# Nanobody replacements against an SCP2 domain-containing protein

A phenylalanine stood out from a helix of the target, its ring approached by the CDR2 loop of the starting nanobody. The target was an SCP2 domain-containing protein from a Gammaproteobacteria bacterium, and the binder a 126-residue VHH. All structures and binding outcomes here were computed, and none was tested by experiment.

Target sequence: MTRDECREELRKNFFAAAATEYDVFIGLTVQDQQLCCHVSGEGIDFVTNPPDVNFSFKSWEAVWGLLLGDMDPIAAFMAGQFRSDGYLTLLFLVLAIFRSPNRPQIPD

Starting nanobody: QVQLVESGGGLVQAGGSLRLSCAVSGRTDDGYLMGWFRQAPGKEREFVAGILLLVRYIYVADSAKGRFTISRDNAKNSVYLQMDSLKPEDTALYYCAALDLNTKNASSFSDLKAYWGQGTQVTVSS

The predicted pose of the binder on its target:
Amino acid sequence: MTRDECREELRKNFFAAAATEYDVFIGLTVQDQQLCCHVSGEGIDFVTNPPDVNFSFKSWEAVWGLLLGDMDPIAAFMAGQFRSDGYLTLLFLVLAIFRSPNRPQIPD
Amino acid sequence: QVQLVESGGGLVQAGGSLRLSCAVSGRTDDGYLMGWFRQAPGKEREFVAGILLLVRYIYVADSAKGRFTISRDNAKNSVYLQMDSLKPEDTALYYCAALDLNTKNASSFSDLKAYWGQGTQVTVSS
């Protein structure tokens, strides 16, 4: 899976209703590649701005598995599947705005 | 600041049930992941179940799905693990934990600020 393929999957699965009260830059990094998602009530854009929080992953498959697959976010963190440079609770914002067809939804 | 006291462990026959309780004293907020971990002799500690009220997150490990249920009673400041259809493989020391997910720059699990109970033994006989 490439960065561009992962970007298109994230765009397809963006859930705008969960993002209406946010204006945030979320970074998803694999080695020297990054996606920066600008998420707001207006939608999602992929930009080159510095992110407000960055999550570093081993591969784009791991990004997909966490955000759009069936990986449990806390178990994945405990297993070292990704790292965060911000507050870990921001992960749950990311999971709310990308509705995975492969994982039970986290109720609000 | 936070103290956790587990209770409800014991000896039970396979197929039986136990309910573990974790009394929480001190201040926790809805940003704390309340969880149950277990450690059998010679094995590494395993994350069994977790609950995070901030986002209404619930986790149960695959080995316990359909058999274990985690819940929280905010009025009693307590966390529970209902364990049904117990198997000998569930034999372990069970720990309640409070993990502060508001830890900034937590690169790994060991970076999280955490409070642990002393554990309660669960033994399942065949």

Residues were numbered sequentially along each chain, without an antibody numbering scheme. The phenylalanine was the target's Phe92. Nearby, the binder's CDR1 and framework met the target's Ile74 and Met78, while CDR3 ran along target residues Arg83 to Thr89. Each round applied replacements to the reference, meaning the best design up to that point, and was judged against it.

## Round 1: L52M

L52M was predicted to bind better than the starting design and became the reference. In CDR2, Leu52 had rested against the target's Phe92, whereas methionine only grazed the target's Thr89. Elsewhere, the binder's Ser107 gained hydrogen bonds to target Arg83 and Ser84, and its Phe109 reached target Phe77, although its Asn105 lost a backbone bond to target Gly86. The benefit may have come from this resettling of CDR3 more than from methionine's own contact.

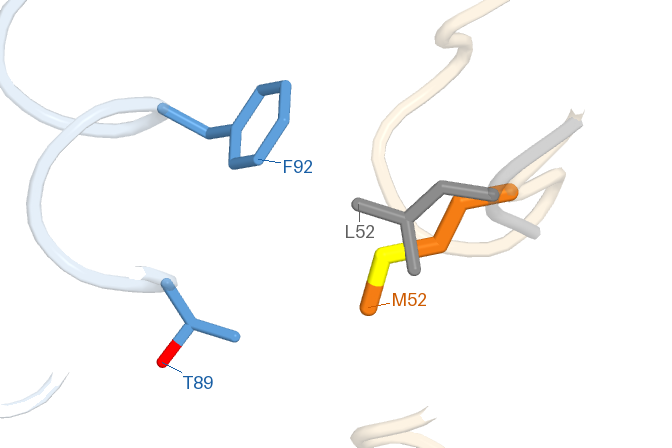
L52M beside the target's Thr89 and Phe92, with the old side chain gray, the new one orange and target residues blue. Here and below, any dashes link polar atoms that lie close in one sampled model; the text goes by what most predictions agree on, which may be fewer bonds.

## Round 2: S108G

S108G left predicted binding about the same, and the reference stayed. This CDR3 serine had lightly brushed the target's Phe77 and Arg83, and glycine made a backbone hydrogen bond with Phe77. The binder's Met52 reached target Phe92, but its Leu33 and Phe37 lost their contacts with target Ile74 and Met78, respectively. Gains and losses apparently cancelled.

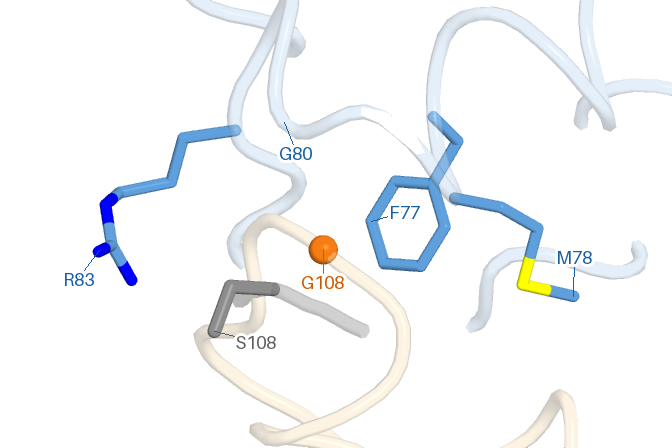
S108G with the target's Phe77, Met78, Gly80 and Arg83.

## Round 3: V55L

With V55L, predicted binding was much weaker, and valine was kept. Both side chains touched the target's Phe92 from CDR2. The binder's Leu101 gained target Ile74, while its Phe47 lost target Ala75. These small shifts did not explain so large a drop, though the longer leucine may have fitted the space poorly.

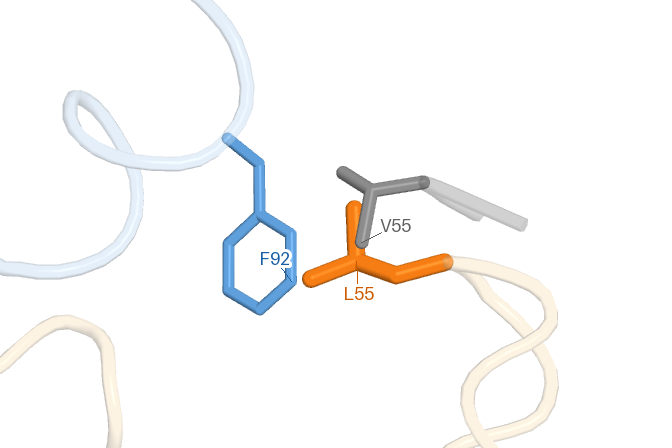
V55L next to the target's Phe92.

## Round 4: N102E

N102E was about level with the reference by the score and was not adopted. In CDR3, Asn102 had hydrogen-bonded to the target's Thr89 and lain against it, while glutamate only skimmed target Tyr87 and Thr89. That hydrogen bond therefore seemed to contribute little, as often happens when water can satisfy the same polar groups.

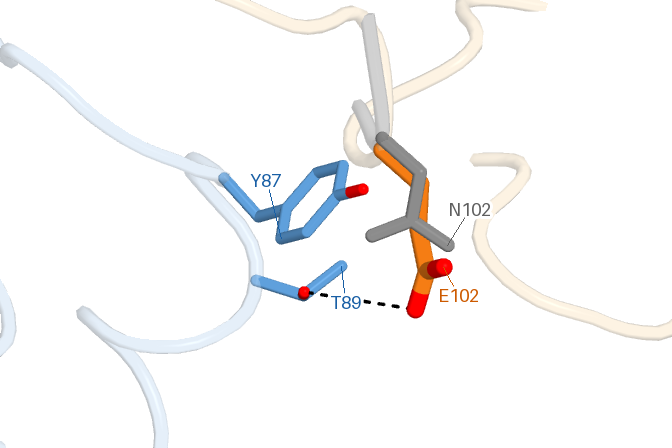
N102E near the target's Tyr87 and Thr89.

## Round 5: Y57T/I58L/S107R

Y57T/I58L/S107R was more likely to bind, by the model, and all three replacements were carried forward. The binder shifted its pose. In CDR2, Tyr57 had hydrogen-bonded to the target's Asp72 and covered its Pro73, Ile74 and Phe92, whereas the smaller threonine lay against target Arg103. Position 58 went from a faint touch on target Ile106 to a proper nonpolar contact, joined by the binder's Ile51.

In CDR3, Ser107 had hydrogen-bonded to target Arg83 and Ser84. Arginine brought a positive charge close to that of Arg83, normally an unfavorable arrangement. The framework moved too, with Phe37 gaining target Ile74 and Phe47 trading target Ala75 and Met78 for Asp72. This round alone could not assign the gain to any one replacement.

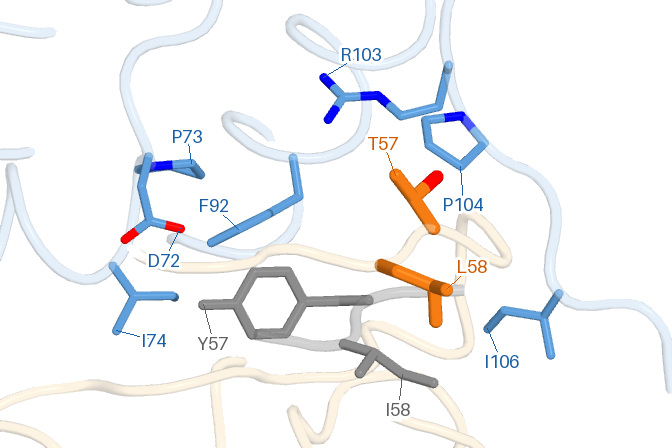
Y57T and I58L among the target's Asp72, Pro73, Ile74, Phe92, Arg103, Pro104 and Ile106.

## Round 6: M52L

Restoring leucine with M52L was expected to help, and this design became the reference. Methionine had by then been touching the target's Thr89 and Phe92, and leucine kept only Phe92. The binder's Lys104 and Ala106 also lost contacts, with target Gly86 and Phe77, so added contact could not explain the gain. Given round 1, the preference at position 52 seemed to depend on its surroundings, with the compact leucine perhaps better suited to the shifted pose.

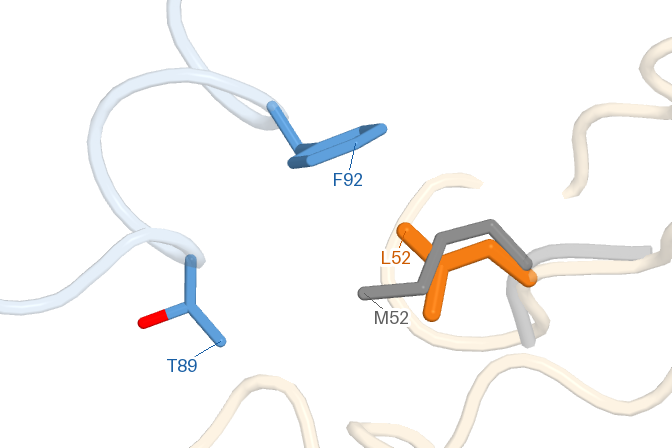
M52L beside the target's Thr89 and Phe92.

## Round 7: R107S

R107S was predicted to bind worse, so arginine stayed. In the reference, the binder's Arg107 sat near target Arg83 but also formed a salt bridge with target Asp85 and a backbone hydrogen bond with target Ser84. Serine made neither, and new contacts from the binder's Arg56 and Lys104 did not compensate. Arginine's interactions evidently outweighed the nearby like charge.

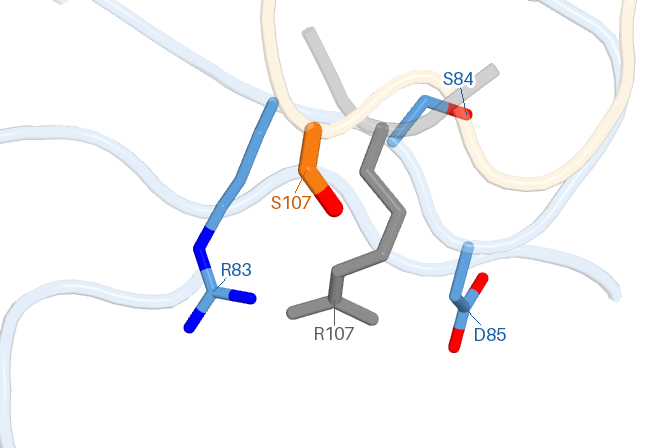
R107S facing the target's Arg83, Ser84 and Asp85.

## Round 8: F109D

F109D was far inferior by the score and was dropped. The CDR3 phenylalanine had lain across the target's Phe77 and Met78, and aspartate retained only Met78. The binder's Phe37 and Tyr59 both lost target Ile74 as well. Placing a carboxylate against this oily helix, where an aromatic ring had been, probably loosened the whole patch.

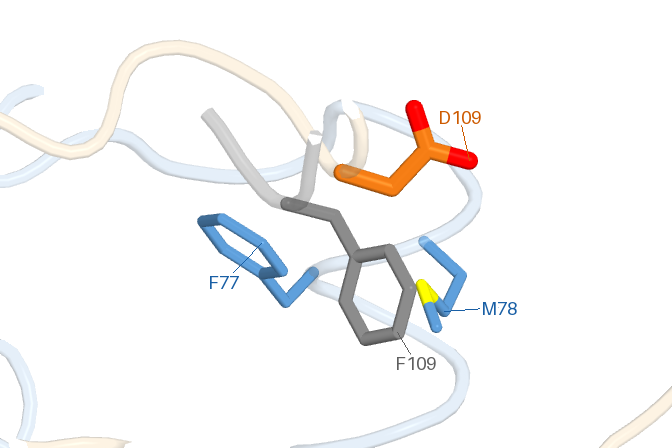
F109D against the target's Phe77 and Met78.

## Round 9: Y59G/L101P/F109L

Y59G/L101P/F109L was much less likely to bind, by the model, and was set aside. In the reference, Tyr59 of CDR2 spanned the target's Pro73, Ile74 and Phe92. From CDR3, Leu101 met target Phe92 and Phe109 met target Phe77 and Met78. The variant could not be placed reliably on the target. Losing two rings and constraining the loop with proline were all plausible costs, but they could not be separated.

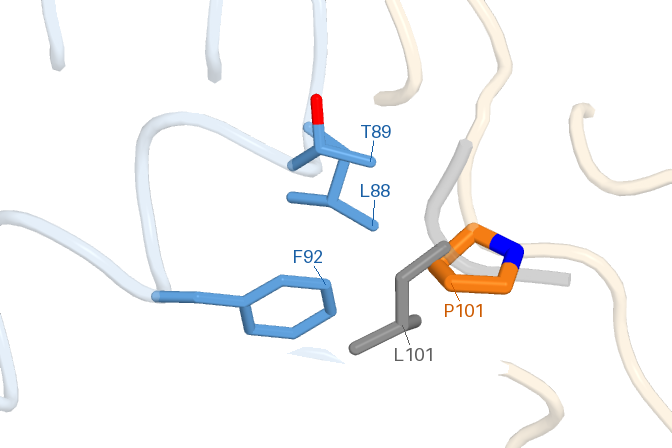
L101P with the target's Leu88, Thr89 and Phe92.

## Round 10: L33S

L33S was expected to hurt badly, and leucine remained. From CDR1, Leu33 had leaned on the target's Ile74, and with serine no dependable binding arrangement emerged. A small polar side chain probably left a gap beside Ile74, and it may also have given the neighboring binder loops less support.

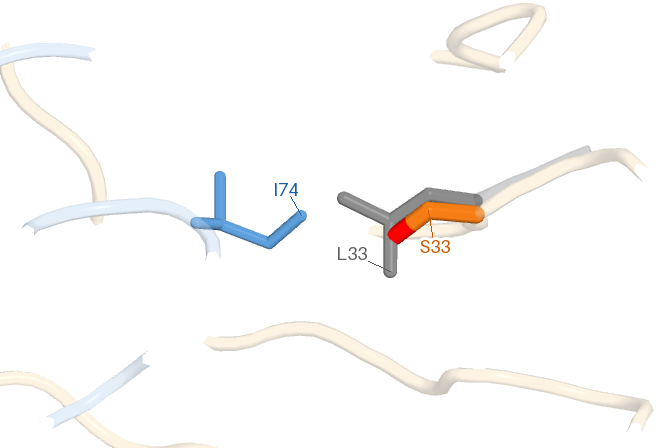
L33S next to the target's Ile74.

## Round 11: R107P

Predicted binding was weaker with R107P, which was not kept. Proline preserved the backbone hydrogen bond to the target's Ser84 but gave up arginine's salt bridge to target Asp85. New hydrogen bonds from the binder's Leu101 and Asn102, to target Leu88 and Thr89 respectively, did not make up the difference. Together with round 7, this pointed to the salt bridge as arginine's likely advantage.

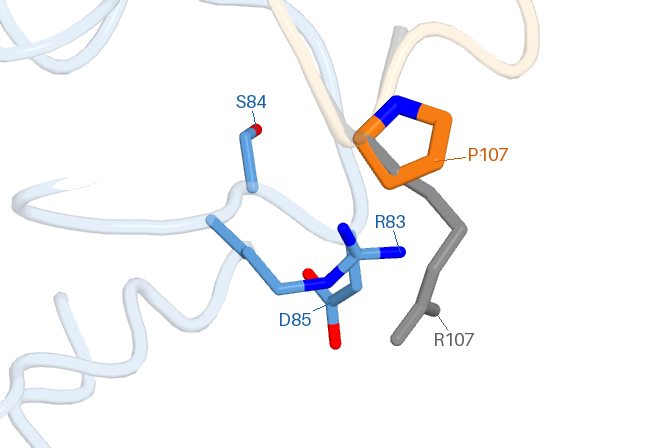
R107P facing the target's Arg83, Ser84 and Asp85.

## Round 12: L112F

L112F was predicted to bind far worse and was discarded. Leu112 of CDR3 had nestled against the target's Phe77 and Leu88, while the phenylalanine variant's position on the target was uncertain. Both side chains were hydrophobic, so the likelier problem was a ring too bulky or rigid for the space.

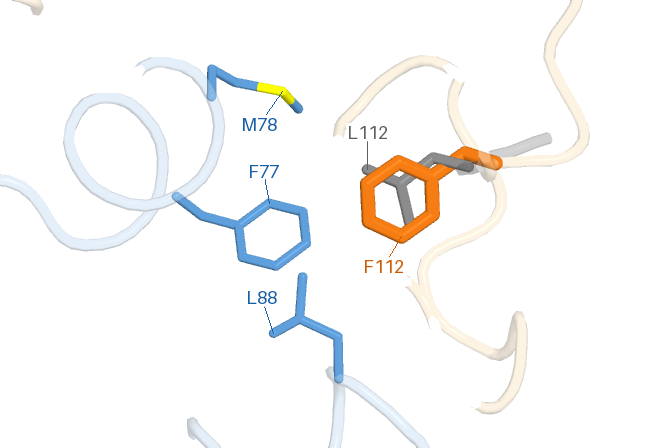
L112F near the target's Phe77, Met78 and Leu88.

## Round 13: L33I/N102V/N105T

By the score, L33I/N102V/N105T was greatly inferior, and the reference stood. The binder's Leu33 had contacted target Ile74. In CDR3, Asn102 had only brushed target Tyr87 and Thr89, and Asn105 target Asp85 and Gly86. No trustworthy complex was obtained for the variant. All three new residues branched at the beta carbon, which can restrict a backbone, but none could be blamed individually.

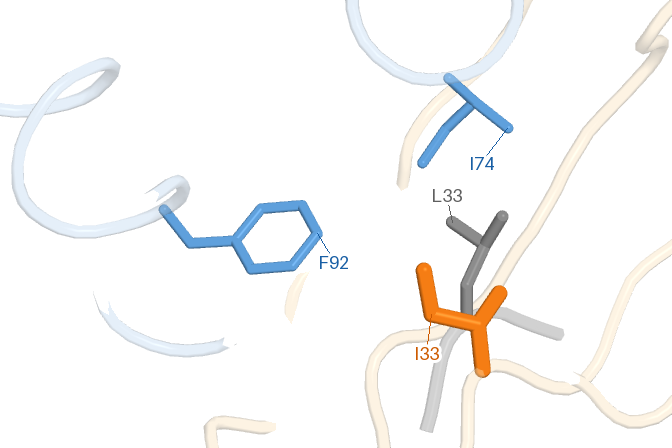
L33I with the target's Ile74 and Phe92.

## Round 14: L54Q/N105Y/A106L

L54Q/N105Y/A106L gave much weaker predicted binding and went no further. Leu54 of CDR2 had rested on the target's Thr89 and Leu93, while the binder's Asn105 and Ala106 had made only glancing contacts, mainly around target Ser84 to Gly86. The model found no convincing placement for the variant. Either the polar glutamine at a nonpolar contact or the added bulk in CDR3 could have been responsible.

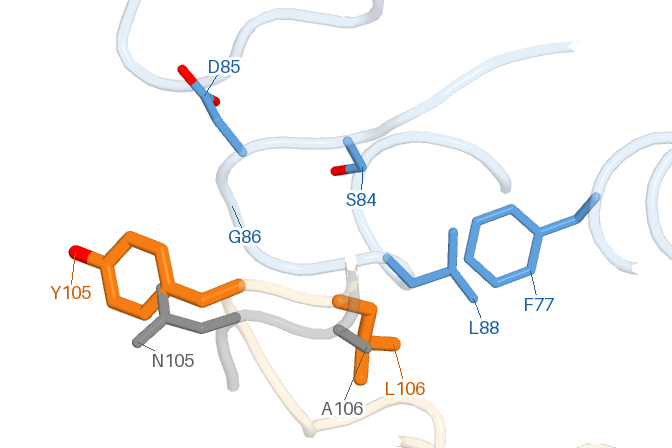
A106L and N105Y near the target's Phe77, Ser84, Asp85, Gly86 and Leu88.

## Round 15: N105G

The N105G variant was far less likely to bind, by the model, so asparagine was retained. Both residues made only slight contact around the target's Asp85 and Gly86. The binder's Leu58 and Leu101 even gained backbone hydrogen bonds, with target Pro104 and Leu88. The contacts did not account for the loss, although asparagine may have helped hold CDR3 in shape.

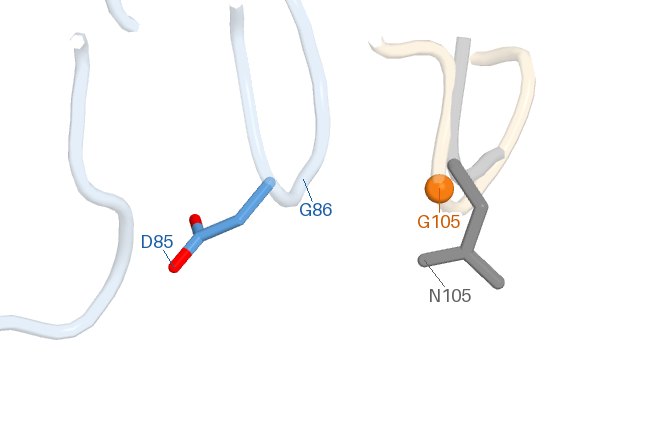
N105G beside the target's Asp85 and Gly86.

## Round 16: L54A

L54A was expected to hurt severely and was not taken forward. Leucine had reached the target's Thr89 and Leu93, whereas alanine kept no consistent contact. The binder's Val55 also lost target Leu93, and its Phe37 lost target Ile74. A methyl group was apparently too short to seat CDR2 on this helix.

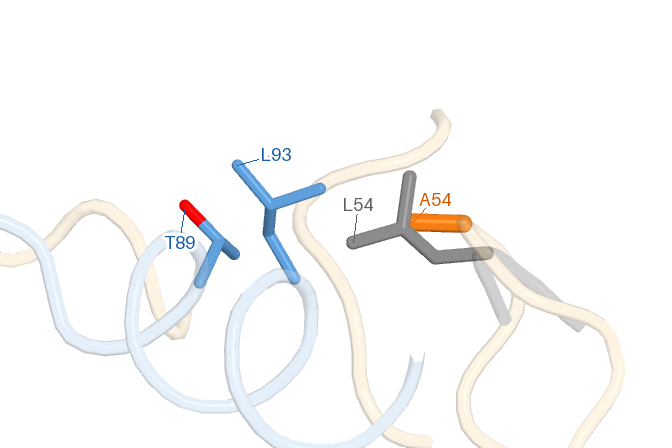
L54A opposite the target's Thr89 and Leu93.

## Round 17: L33Q/L54Y/R56K

L33Q/L54Y/R56K was predicted to bind much worse, leaving the reference in place. The binder's Leu33 had met target Ile74, its Leu54 had met target Thr89 and Leu93, and its Arg56 had formed a salt bridge with target Asp108. The variant had no reliable modelled position. Its outcome was consistent with the earlier sensitivity of both leucines, and said nothing separate about lysine.

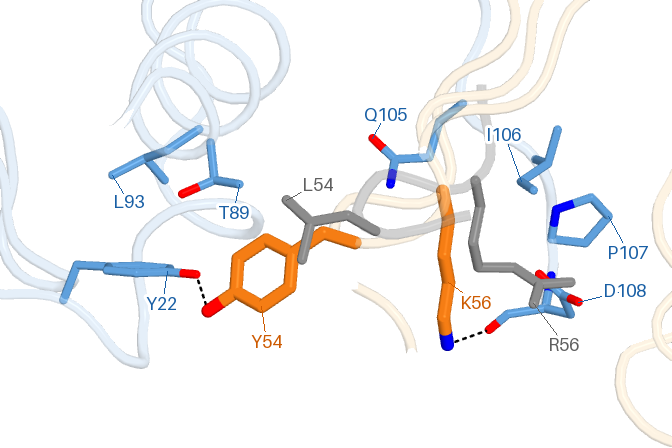
R56K and L54Y with the target's Tyr22, Thr89, Leu93, Gln105, Ile106, Pro107 and Asp108.

## The resulting design and what the predictions favored

The best design was that of round 6, which differed from the start by Y57T/I58L/S107R, position 52 having returned to leucine. It was predicted to bind far better than the starting nanobody, and its interface was modelled with confidence.

Final sequence: QVQLVESGGGLVQAGGSLRLSCAVSGRTDDGYLMGWFRQAPGKEREFVAGILLLVRTLYVADSAKGRFTISRDNAKNSVYLQMDSLKPEDTALYYCAALDLNTKNARSFSDLKAYWGQGTQVTVSS

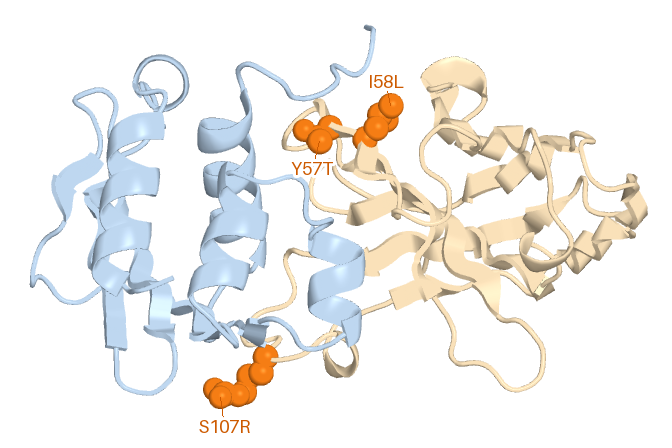
The whole final complex, with the target pale blue, the binder pale orange and side chains that differ from the start as orange spheres.

The predictions favored closely fitted hydrophobic side chains over the target's helices. Target Phe92 was surrounded by the binder's Leu52, Tyr59 and Leu101, and target Ile74 by Leu33, Phe37, Phe47 and Tyr59. Binder Leu54 and Val55 covered target Leu93, while Phe109 and Leu112 shared target Phe77. Single replacements supported leucine at binder positions 33, 54 and 112, valine at 55 and phenylalanine at 109, with leucine preferred at 52 in the final pose.

Around the edge, the predictions favored arginine at binder position 107, paired with target Asp85, and asparagine over glycine at 105. Binder Arg56 paired with target Asp108, Leu58 met target Ile106 and Thr57 accompanied the shifted pose, but none of these was tested alone. Binder positions 102 and 108 each tolerated a replacement in the earlier pose.

The changes to avoid, by these predictions, were polar or charged side chains on the hydrophobic patch, as in L33S and F109D, shortened ones as in L54A, and enlarged ones as in V55L and L112F.